# Stepwise mutation of a minibinder against CheW

The target is the purine-binding chemotaxis protein CheW from Nevskiaceae.

Target sequence: MSTAATQAMRRGDSVSRWVCFGAGEQLYGLPILSVQEVLRDVQIEPVPGVAEAVLGVLNLRGNVITVIDLRQRLGVPASTPGADARIVVVEHRGESFGLLVDRVADVRKIIDAAIKPAPEVGADGGAVRVHGIYTCDGIPLILLDPASLIEDMRFVA

Starting minibinder: SDDNYYDMIILKIKSEELKESDEVKVEHNGFTIVLPSFKEILSSPSGYDGDEYTAEINGVERTVRIKPLSEDENEYTNYLLLRL

Predicted structure:
Amino acid sequence: MSTAATQAMRRGDSVSRWVCFGAGEQLYGLPILSVQEVLRDVQIEPVPGVAEAVLGVLNLRGNVITVIDLRQRLGVPASTPGADARIVVVEHRGESFGLLVDRVADVRKIIDAAIKPAPEVGADGGAVRVHGIYTCDGIPLILLDPASLIEDMRFVA
Amino acid sequence: SDDNYYDMIILKIKSEELKESDEVKVEHNGFTIVLPSFKEILSSPSGYDGDEYTAEINGVERTVRIKPLSEDENEYTNYLLLRL
């Protein structure tokens, strides 16, 4: 635990927990309360004619959930999923969806006061909203709004 | 089987449930999971990624790695990270 985190805990600062995962070289996070589980080696059934970020569906315990490609959702160049690829199952407003990520890193406890505001650039016009950015040892972690991953994505008819 | 594709499960357990049981028995999306007591999980030596335990998943014993994410068992919700 860093010296800054130790000092924040002494002052009683608010903390939050985030599930961290990668797309390309960048790390992203979702609130722990929004994540139900992480899956590996799951076959996704393609659904033609939907939005480009939607890979298809999977059957999770009798429920059909939509699977979104994080790279495509964020505009990161496409890549063939590697052995570390995972599906993060995200819950939002009583609905679940899958998020295909390059890798799942860890769960981090973050001091809320150290979260910097998201840049205004890149949030407009259907971009994914970010809660903020937290930097540890020079490595940025972009904290995503779970609602923005699914609510701002439109299916093409 | 049905749990072959789980990599990680995040269990969210109320503190009041921990006081009422020597075992942690939870329902997770149709699975019944029986773990060692929360006291045992917190008191055992654990590595950086947690430690290995025997759990029952729908009556079948499996080795799982459990990392407690809560530092204070008095929290309203306690998080256990299970790796399968």

All structures and binding outcomes here are predictions from a modeled interface, not measurements.

## Step 1

Y5K+L18V+K67R leaves predicted binding about level with the starting design, which remains the reference. In a binder loop, K5 keeps the backbone hydrogen bond to target R40 and the packing against target V42 that Y5 provides. A backbone bond needs no particular side chain, and the aliphatic stem of lysine may stand in for the ring. Binder helix position 18 has no stable target contact with either residue, while R67, on strand 5, only grazes target D106 and V107. Binder E75 loses its salt bridge to target R17.

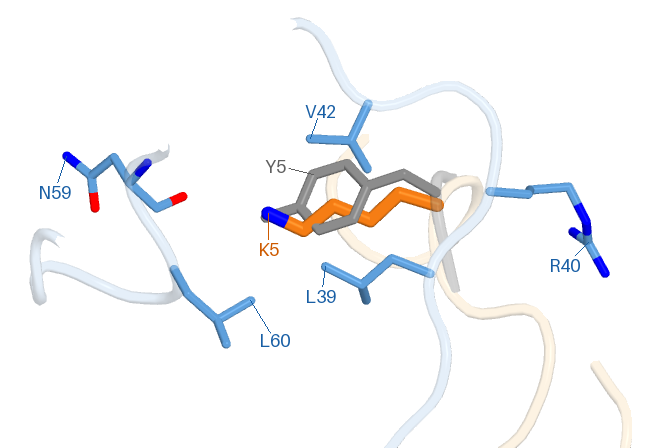
Y5K near target R40, V42 and L60, with the old side chain in gray, the new one in orange and target residues in blue. Here and below, any dashes link polar atoms that lie close in one sampled model; the description keeps to bonds found in a majority of the models.

## Step 2

Y5E+D7Y is predicted to impair binding and is dropped. In the reference, binder D7 on strand 1 pairs its backbone with target V38 and forms salt bridges with target R40 and R86. Tyrosine cannot supply that negative charge, and Y5E also removes the ring lying against target V42. Either loss could matter, but the variant cannot be placed reliably, so its contacts are unknown.

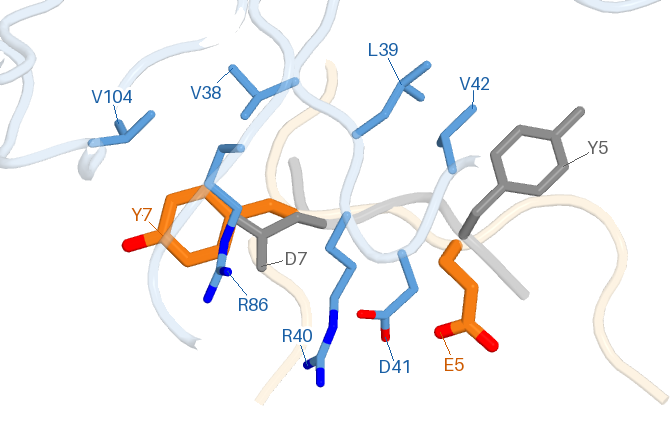
Y5E+D7Y beside target V38, R40, V42 and R86.

## Step 3

N29D+R83K comes out behind in the prediction, and the reference stands. Binder loop residue N29 hydrogen-bonds to target E37 and meets target R61 through packing and a backbone bond. Aspartate would replace a hydrogen-bond donor with a negative charge beside that glutamate. Repulsion is plausible, although there is no dependable model of the complex to show it. Binder R83, on strand 6, has no persistent target contact to lose.

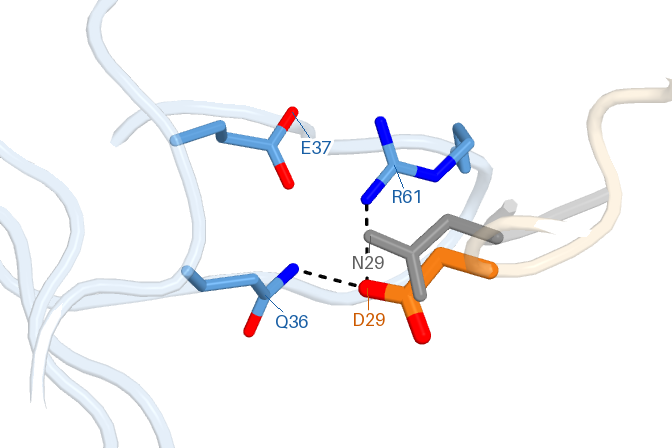
N29D with target Q36, E37 and R61.

## Step 4

D7L+L69F+L84N is predicted to impair binding severely and is discarded, with no well-defined binding mode. Leucine resembles aspartate in shape but cannot maintain the salt bridges from binder position 7 to target R40 and R86. On strand 5, binder L69 rests against target V107 and bonds through its backbone to target R17, a setting where phenylalanine may fit poorly. The binder's terminal L84 only brushes target R40. The lost charge is a likely contributor, though the mutations are not separated.

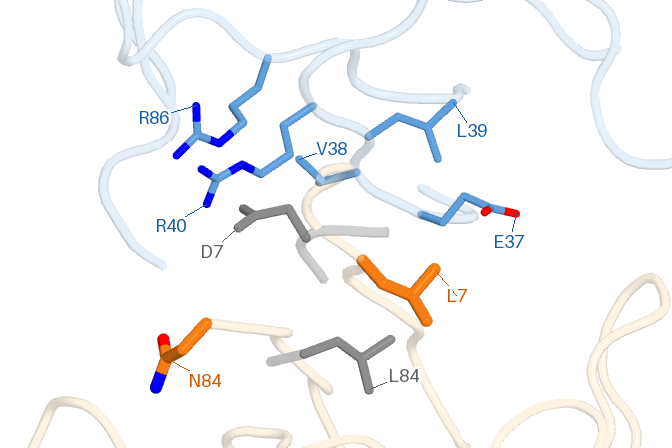
D7L+L84N near target V38, R40 and R86.

## Step 5

With Y6K+M8L, the design falls far behind in the prediction and is not kept. Binder loop residue Y6 lies against target E37 and L39, hydrogen-bonds to target R61 and bonds through its backbone to target R40. Lysine would remove the ring and bring a positive charge near these arginines. On strand 1, binder M8 both pairs with and packs against target V38, where a branched leucine may be less adaptable than methionine. The variant's placement is uncertain, so both explanations are inferences.

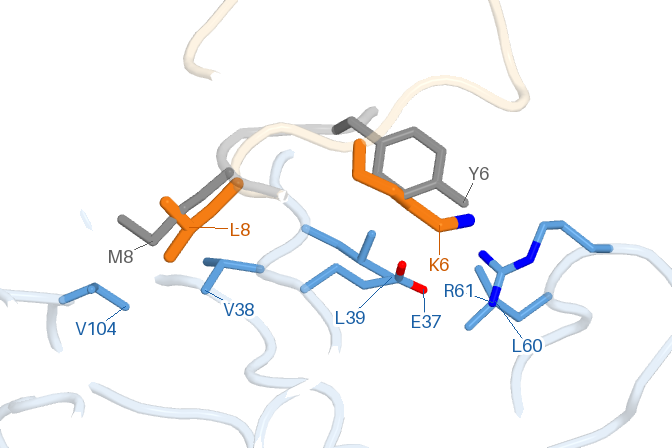
Y6K+M8L laid onto the reference pose, with target E37, V38, L39 and R61.

## Step 6

M8V+N29D+R62K is predicted to impair binding greatly, leaving the reference unchanged. No reliable complex emerges. N29D again would put an acid beside target E37, while M8V shortens the side chain that covers target V38. Binder R62, on strand 5, makes no lasting target contact. The setback exceeds that of step 3, which hints at a cost from M8V, although the accompanying arginine mutations also differ.

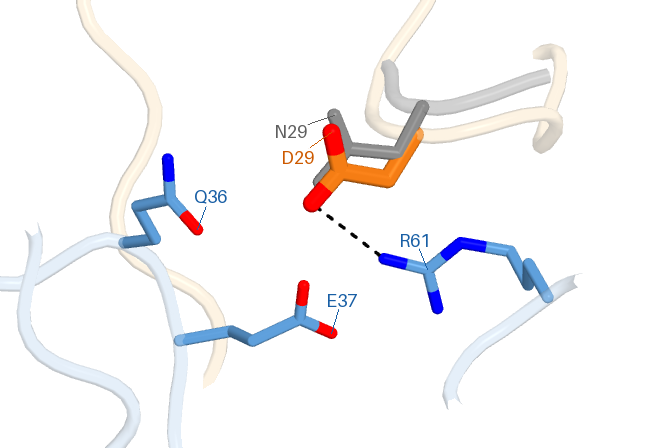
N29D beside target Q36, E37 and R61.

## Step 7

Y6N+H28Y comes out behind the reference in the prediction and is set aside. Asparagine at binder position 6 offers less surface to target E37 and L39. On strand 2, binder H28 hydrogen-bonds to target E37, and the longer tyrosine may not reproduce that geometry. The modeled arrangement is too uncertain to show which contacts survive.

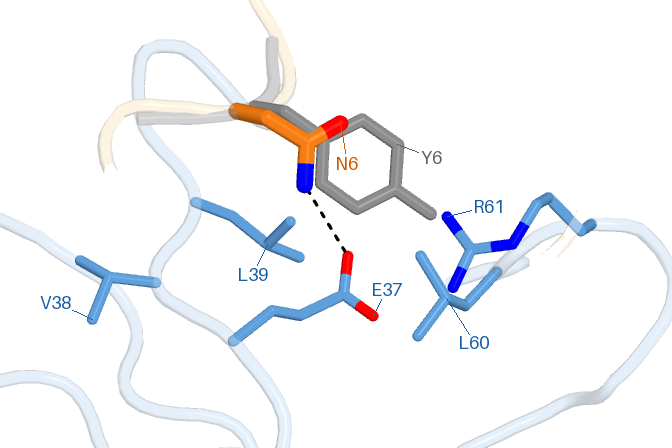
Y6N near target E37, L39 and R61.

## Step 8

I10V+L69Q is predicted to impair binding, so the starting design is still the reference. Binder I10, on strand 1, nestles against target I32 and V35 and pairs its backbone with target Q36. Valine is one carbon smaller, and glutamine at binder position 69 would set a polar group by target V107. Both mutations may weaken hydrophobic packing, though the variant has no trustworthy pose.

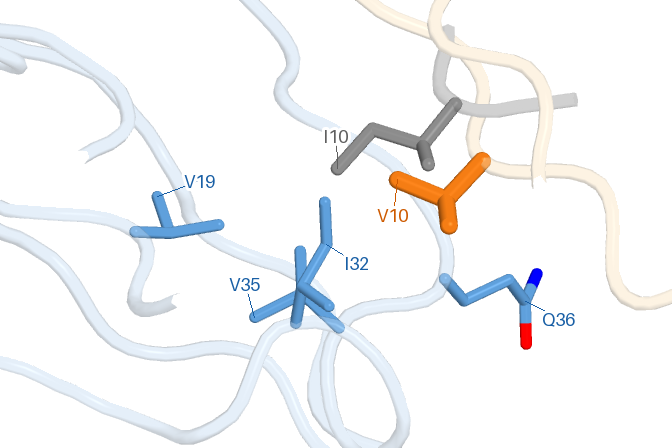
I10V among target V19, I32, V35 and Q36.

## Step 9

Y6I+L81I is predicted to improve binding and becomes the reference. On strand 6, binder I81 packs against target V107, whereas L81 has no stable contact, and nearby binder Y79 gains packing against target R17. Binder I6, however, only skims the surface that Y6 engages, including target E37, L39 and R61. Hydrogen bonds also disappear from binder I10, K12 and L69 to target Q36, V35 and R17, respectively. The new strand 6 packing may outweigh these losses, but neither mutation is tested alone.

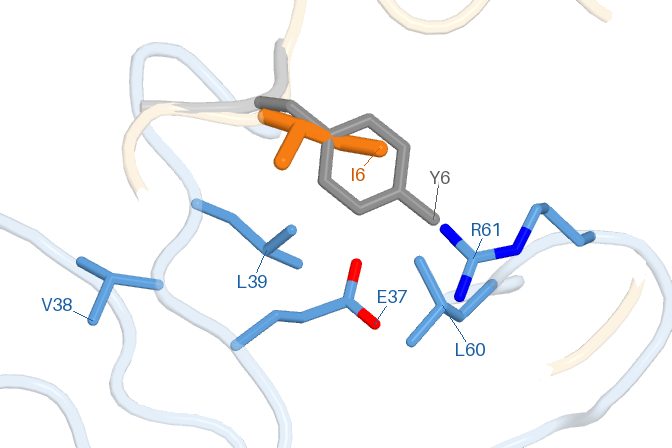
Y6I with target E37, L39 and R61.

## Step 10

P45A+E75G makes little difference to predicted binding and is not carried forward. Neither binder loop position holds a steady target contact before or after mutation. Binder I10 regains its backbone bond with target Q36, and binder N29 also bonds to that glutamine, yet these additions bring no clear predicted advantage.

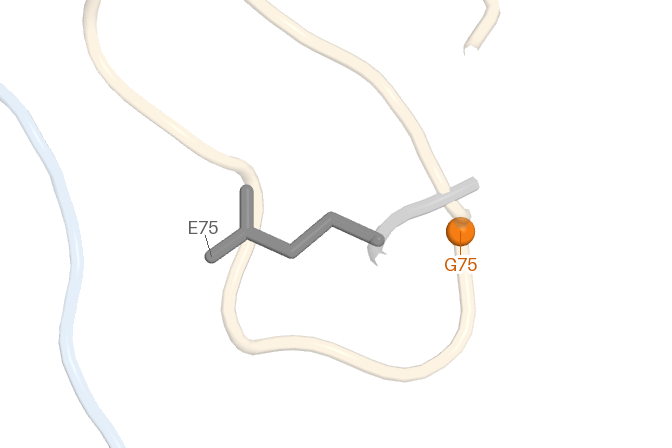
E75G with the old binder laid onto the new pose and no target residue close enough to draw.

## Step 11

Y5R+M8H+E75W comes out far behind in the prediction and is rejected, with its position on the target unresolved. In the reference, binder Y5 lies against target D41 and V42, binder M8 covers target V38, and binder E75 has no stable partner. Histidine would bring a polar ring to the nonpolar valine. Since positions 5 and 75 tolerate other mutations in steps 1 and 10, M8H is a reasonable suspect, though arginine and tryptophan could carry their own costs.

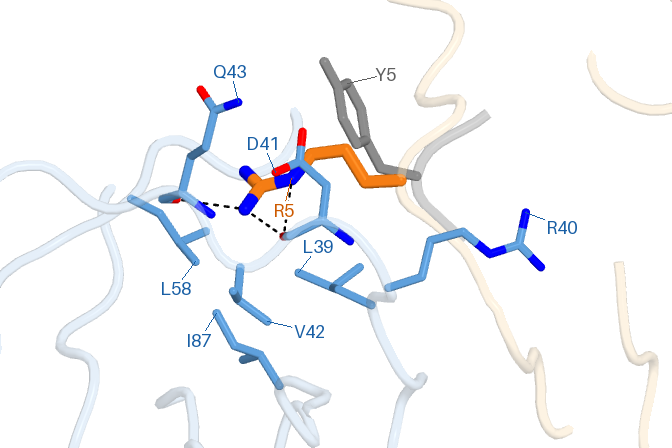
Y5R near target R40, D41 and V42.

## Step 12

D7G+E71T is predicted to impair binding sharply, and the step 9 design remains the reference. Glycine removes the binder side chain that bridges target R40 and R86, and its flexibility may loosen the strand pairing with target V38. Binder loop residue E71 has no persistent contact in this reference. Position 7 is therefore the likelier cause, although no credible complex is obtained.

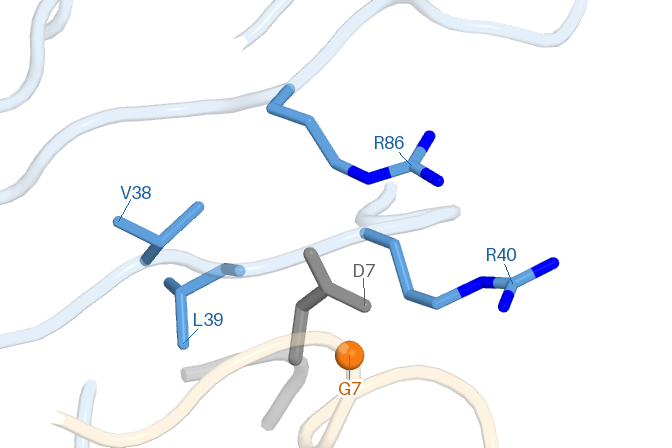
D7G beside target V38, R40 and R86.

## Step 13

F31L+G47E+G50A comes out ahead in the prediction, and all three mutations enter the reference. On strand 3, binder L31 packs against target R61 as F31 does, while binder loop positions 47 and 50 still lack stable target contacts. Binder I10 recovers its backbone bond with target Q36, and binder H28 switches its hydrogen bond from target E37 to the backbone of target Q36. Binder Y5 and Y79 lose packing against target V42 and R17, respectively. These exchanges do not clearly explain the gain, though replacing two glycines might stiffen the loop.

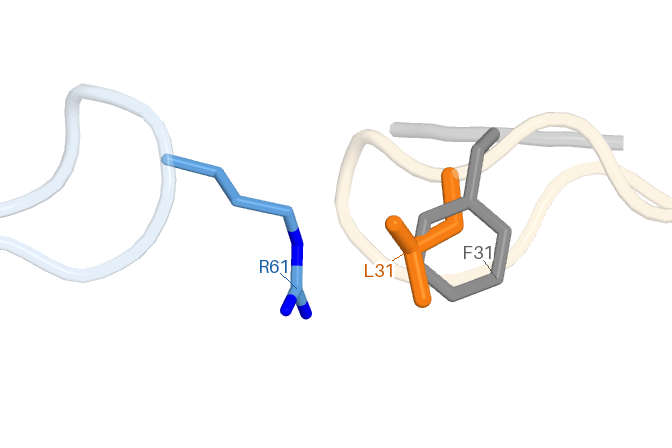
F31L next to target R61.

## Step 14

P45A+K67R is predicted to improve binding and gives the new reference. Binder R67 hydrogen-bonds to the backbone of target V107, a contact that K67 lacks and that suits arginine's long reach and multiple donors. Binder A45 has no steady contact itself, but nearby E47 gains a salt bridge to target K109, and binder Y48 settles against target M1. Binder Y5 also gains packing against target L60. Both mutations appear in neutral combinations in steps 1 and 10, so their benefit may depend on each other or on the surrounding sequence.

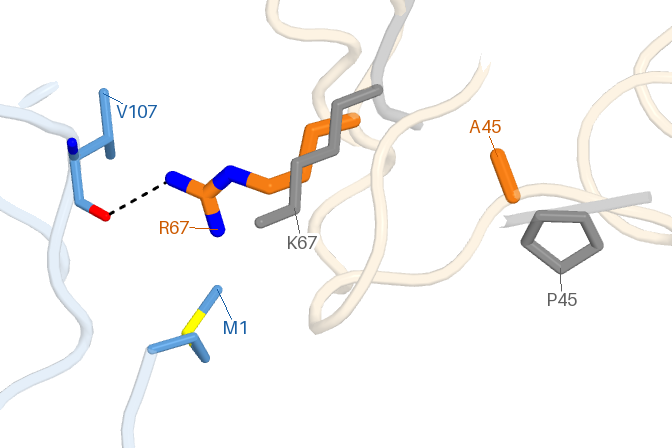
P45A+K67R with target M1 and V107.

## Step 15

R67F+L84E puts the design behind in the prediction and is not adopted. The phenylalanine side chain cannot donate a hydrogen bond, and binder position 67 loses its hold on target V107. Binder E84, like L84, only grazes target R40. The binder also shifts: its M8 and I10 gain packing against target V107 and Q36, but its I6 and Y48 lose hydrogen bonds to target R40 and T6, and its Y79 leaves target L33. Loss of the arginine anchor may underlie this rearrangement.

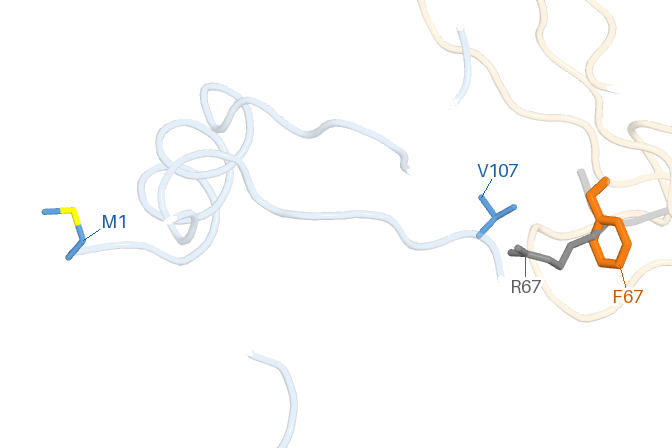
R67F near target M1 and V107.

## Step 16

I6F+M8V comes out far behind in the prediction, and the reference is retained. Binder I6 has a backbone bond to target R40 in the reference, whereas F6 makes only glancing contact with target E37, V38 and L39. Binder N4 also loses its bond to target R40, and binder Y5 loses packing against target L39 and L60. New polar contacts from binder K12, H28 and E47 to target L33, E37 and R17 apparently do not compensate. Binder V8 preserves both pairing and packing with target V38, which points toward disruption of the preceding loop, although a cost from valine cannot be excluded.

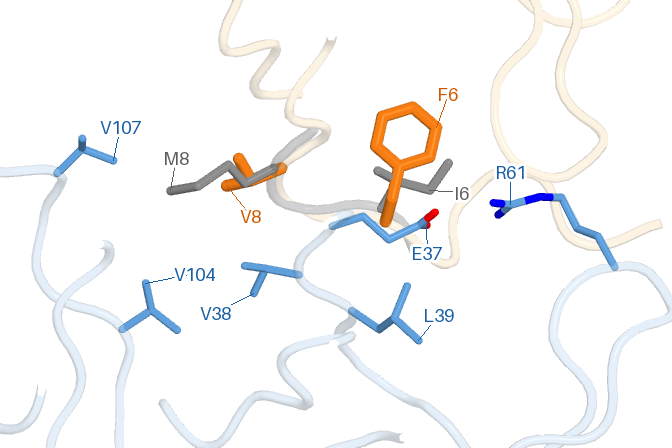
I6F+M8V beside target E37, V38, L39 and V107.

## Step 17

D7L+K12M+L84E is predicted to impair binding heavily and is dropped. Binder K12, on strand 1, and binder L84 make only marginal contact with target L33 and R40, respectively, whereas binder D7 holds the salt bridges to target R40 and R86. The variant cannot be positioned with confidence, but loss of that charge fits the outcome here and in steps 2, 4 and 12.

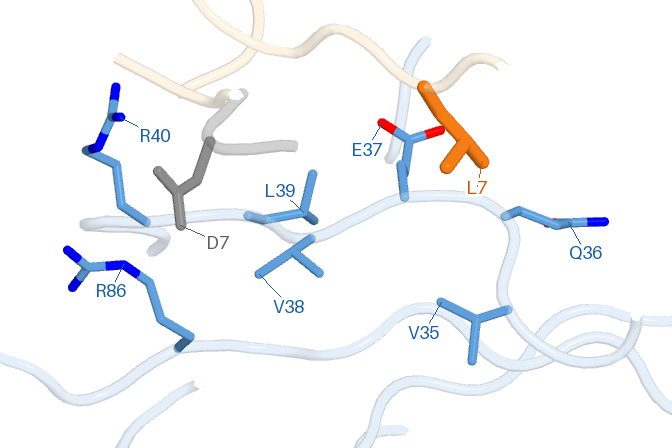
D7L laid onto the reference pose, with target V38, R40 and R86.

## Final design and target preferences

The best design is that of step 14, which carries Y6I+F31L+P45A+G47E+G50A+K67R+L81I. It comes out far ahead of the start in the prediction, and its interface is modeled with confidence.

Final sequence: SDDNYIDMIILKIKSEELKESDEVKVEHNGLTIVLPSFKEILSSASEYDADEYTAEINGVERTVRIRPLSEDENEYTNYLILRL

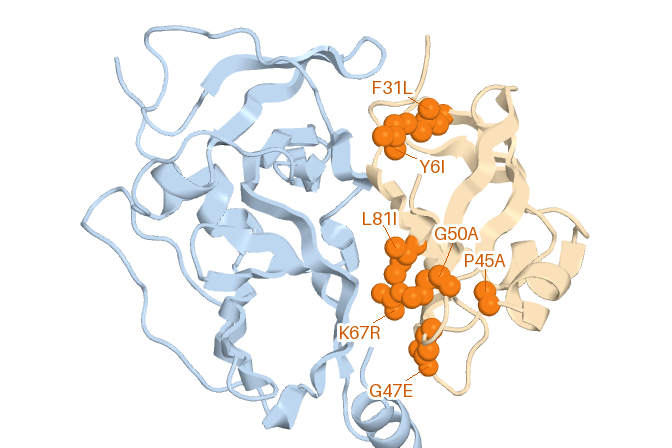
The final complex, with the target in pale blue, the binder in pale orange and side chains that differ from the start as orange spheres.

The predictions favor a binder whose first strand and preceding loop pair with the target backbone at Q36, V38 and R40. Along this segment, they favor aspartate at binder position 7 for target R40 and R86, methionine at 8 against target V38, and isoleucine at 10 against target I32 and V35. Binder position 6 accommodates tyrosine or isoleucine, and neutral polar residues at 28 and 29 suit the region around target Q36 and E37.

Around this core, the favored design places hydrophobic binder residues L69, Y79 and I81 over target R17, I32, L33, V107 and K109. It adds arginine at binder position 67 for the backbone of target V107, and glutamate at 47 for target K109.

The predictions argue most consistently against removing the charge at binder position 7 or replacing M8. They also disfavor variants with aspartate at 29, valine at 10, tyrosine at 28, phenylalanine at 67, phenylalanine or glutamine at 69, or lysine, asparagine or phenylalanine at 6. Because every step combines mutations, each preference at a single position remains an inference.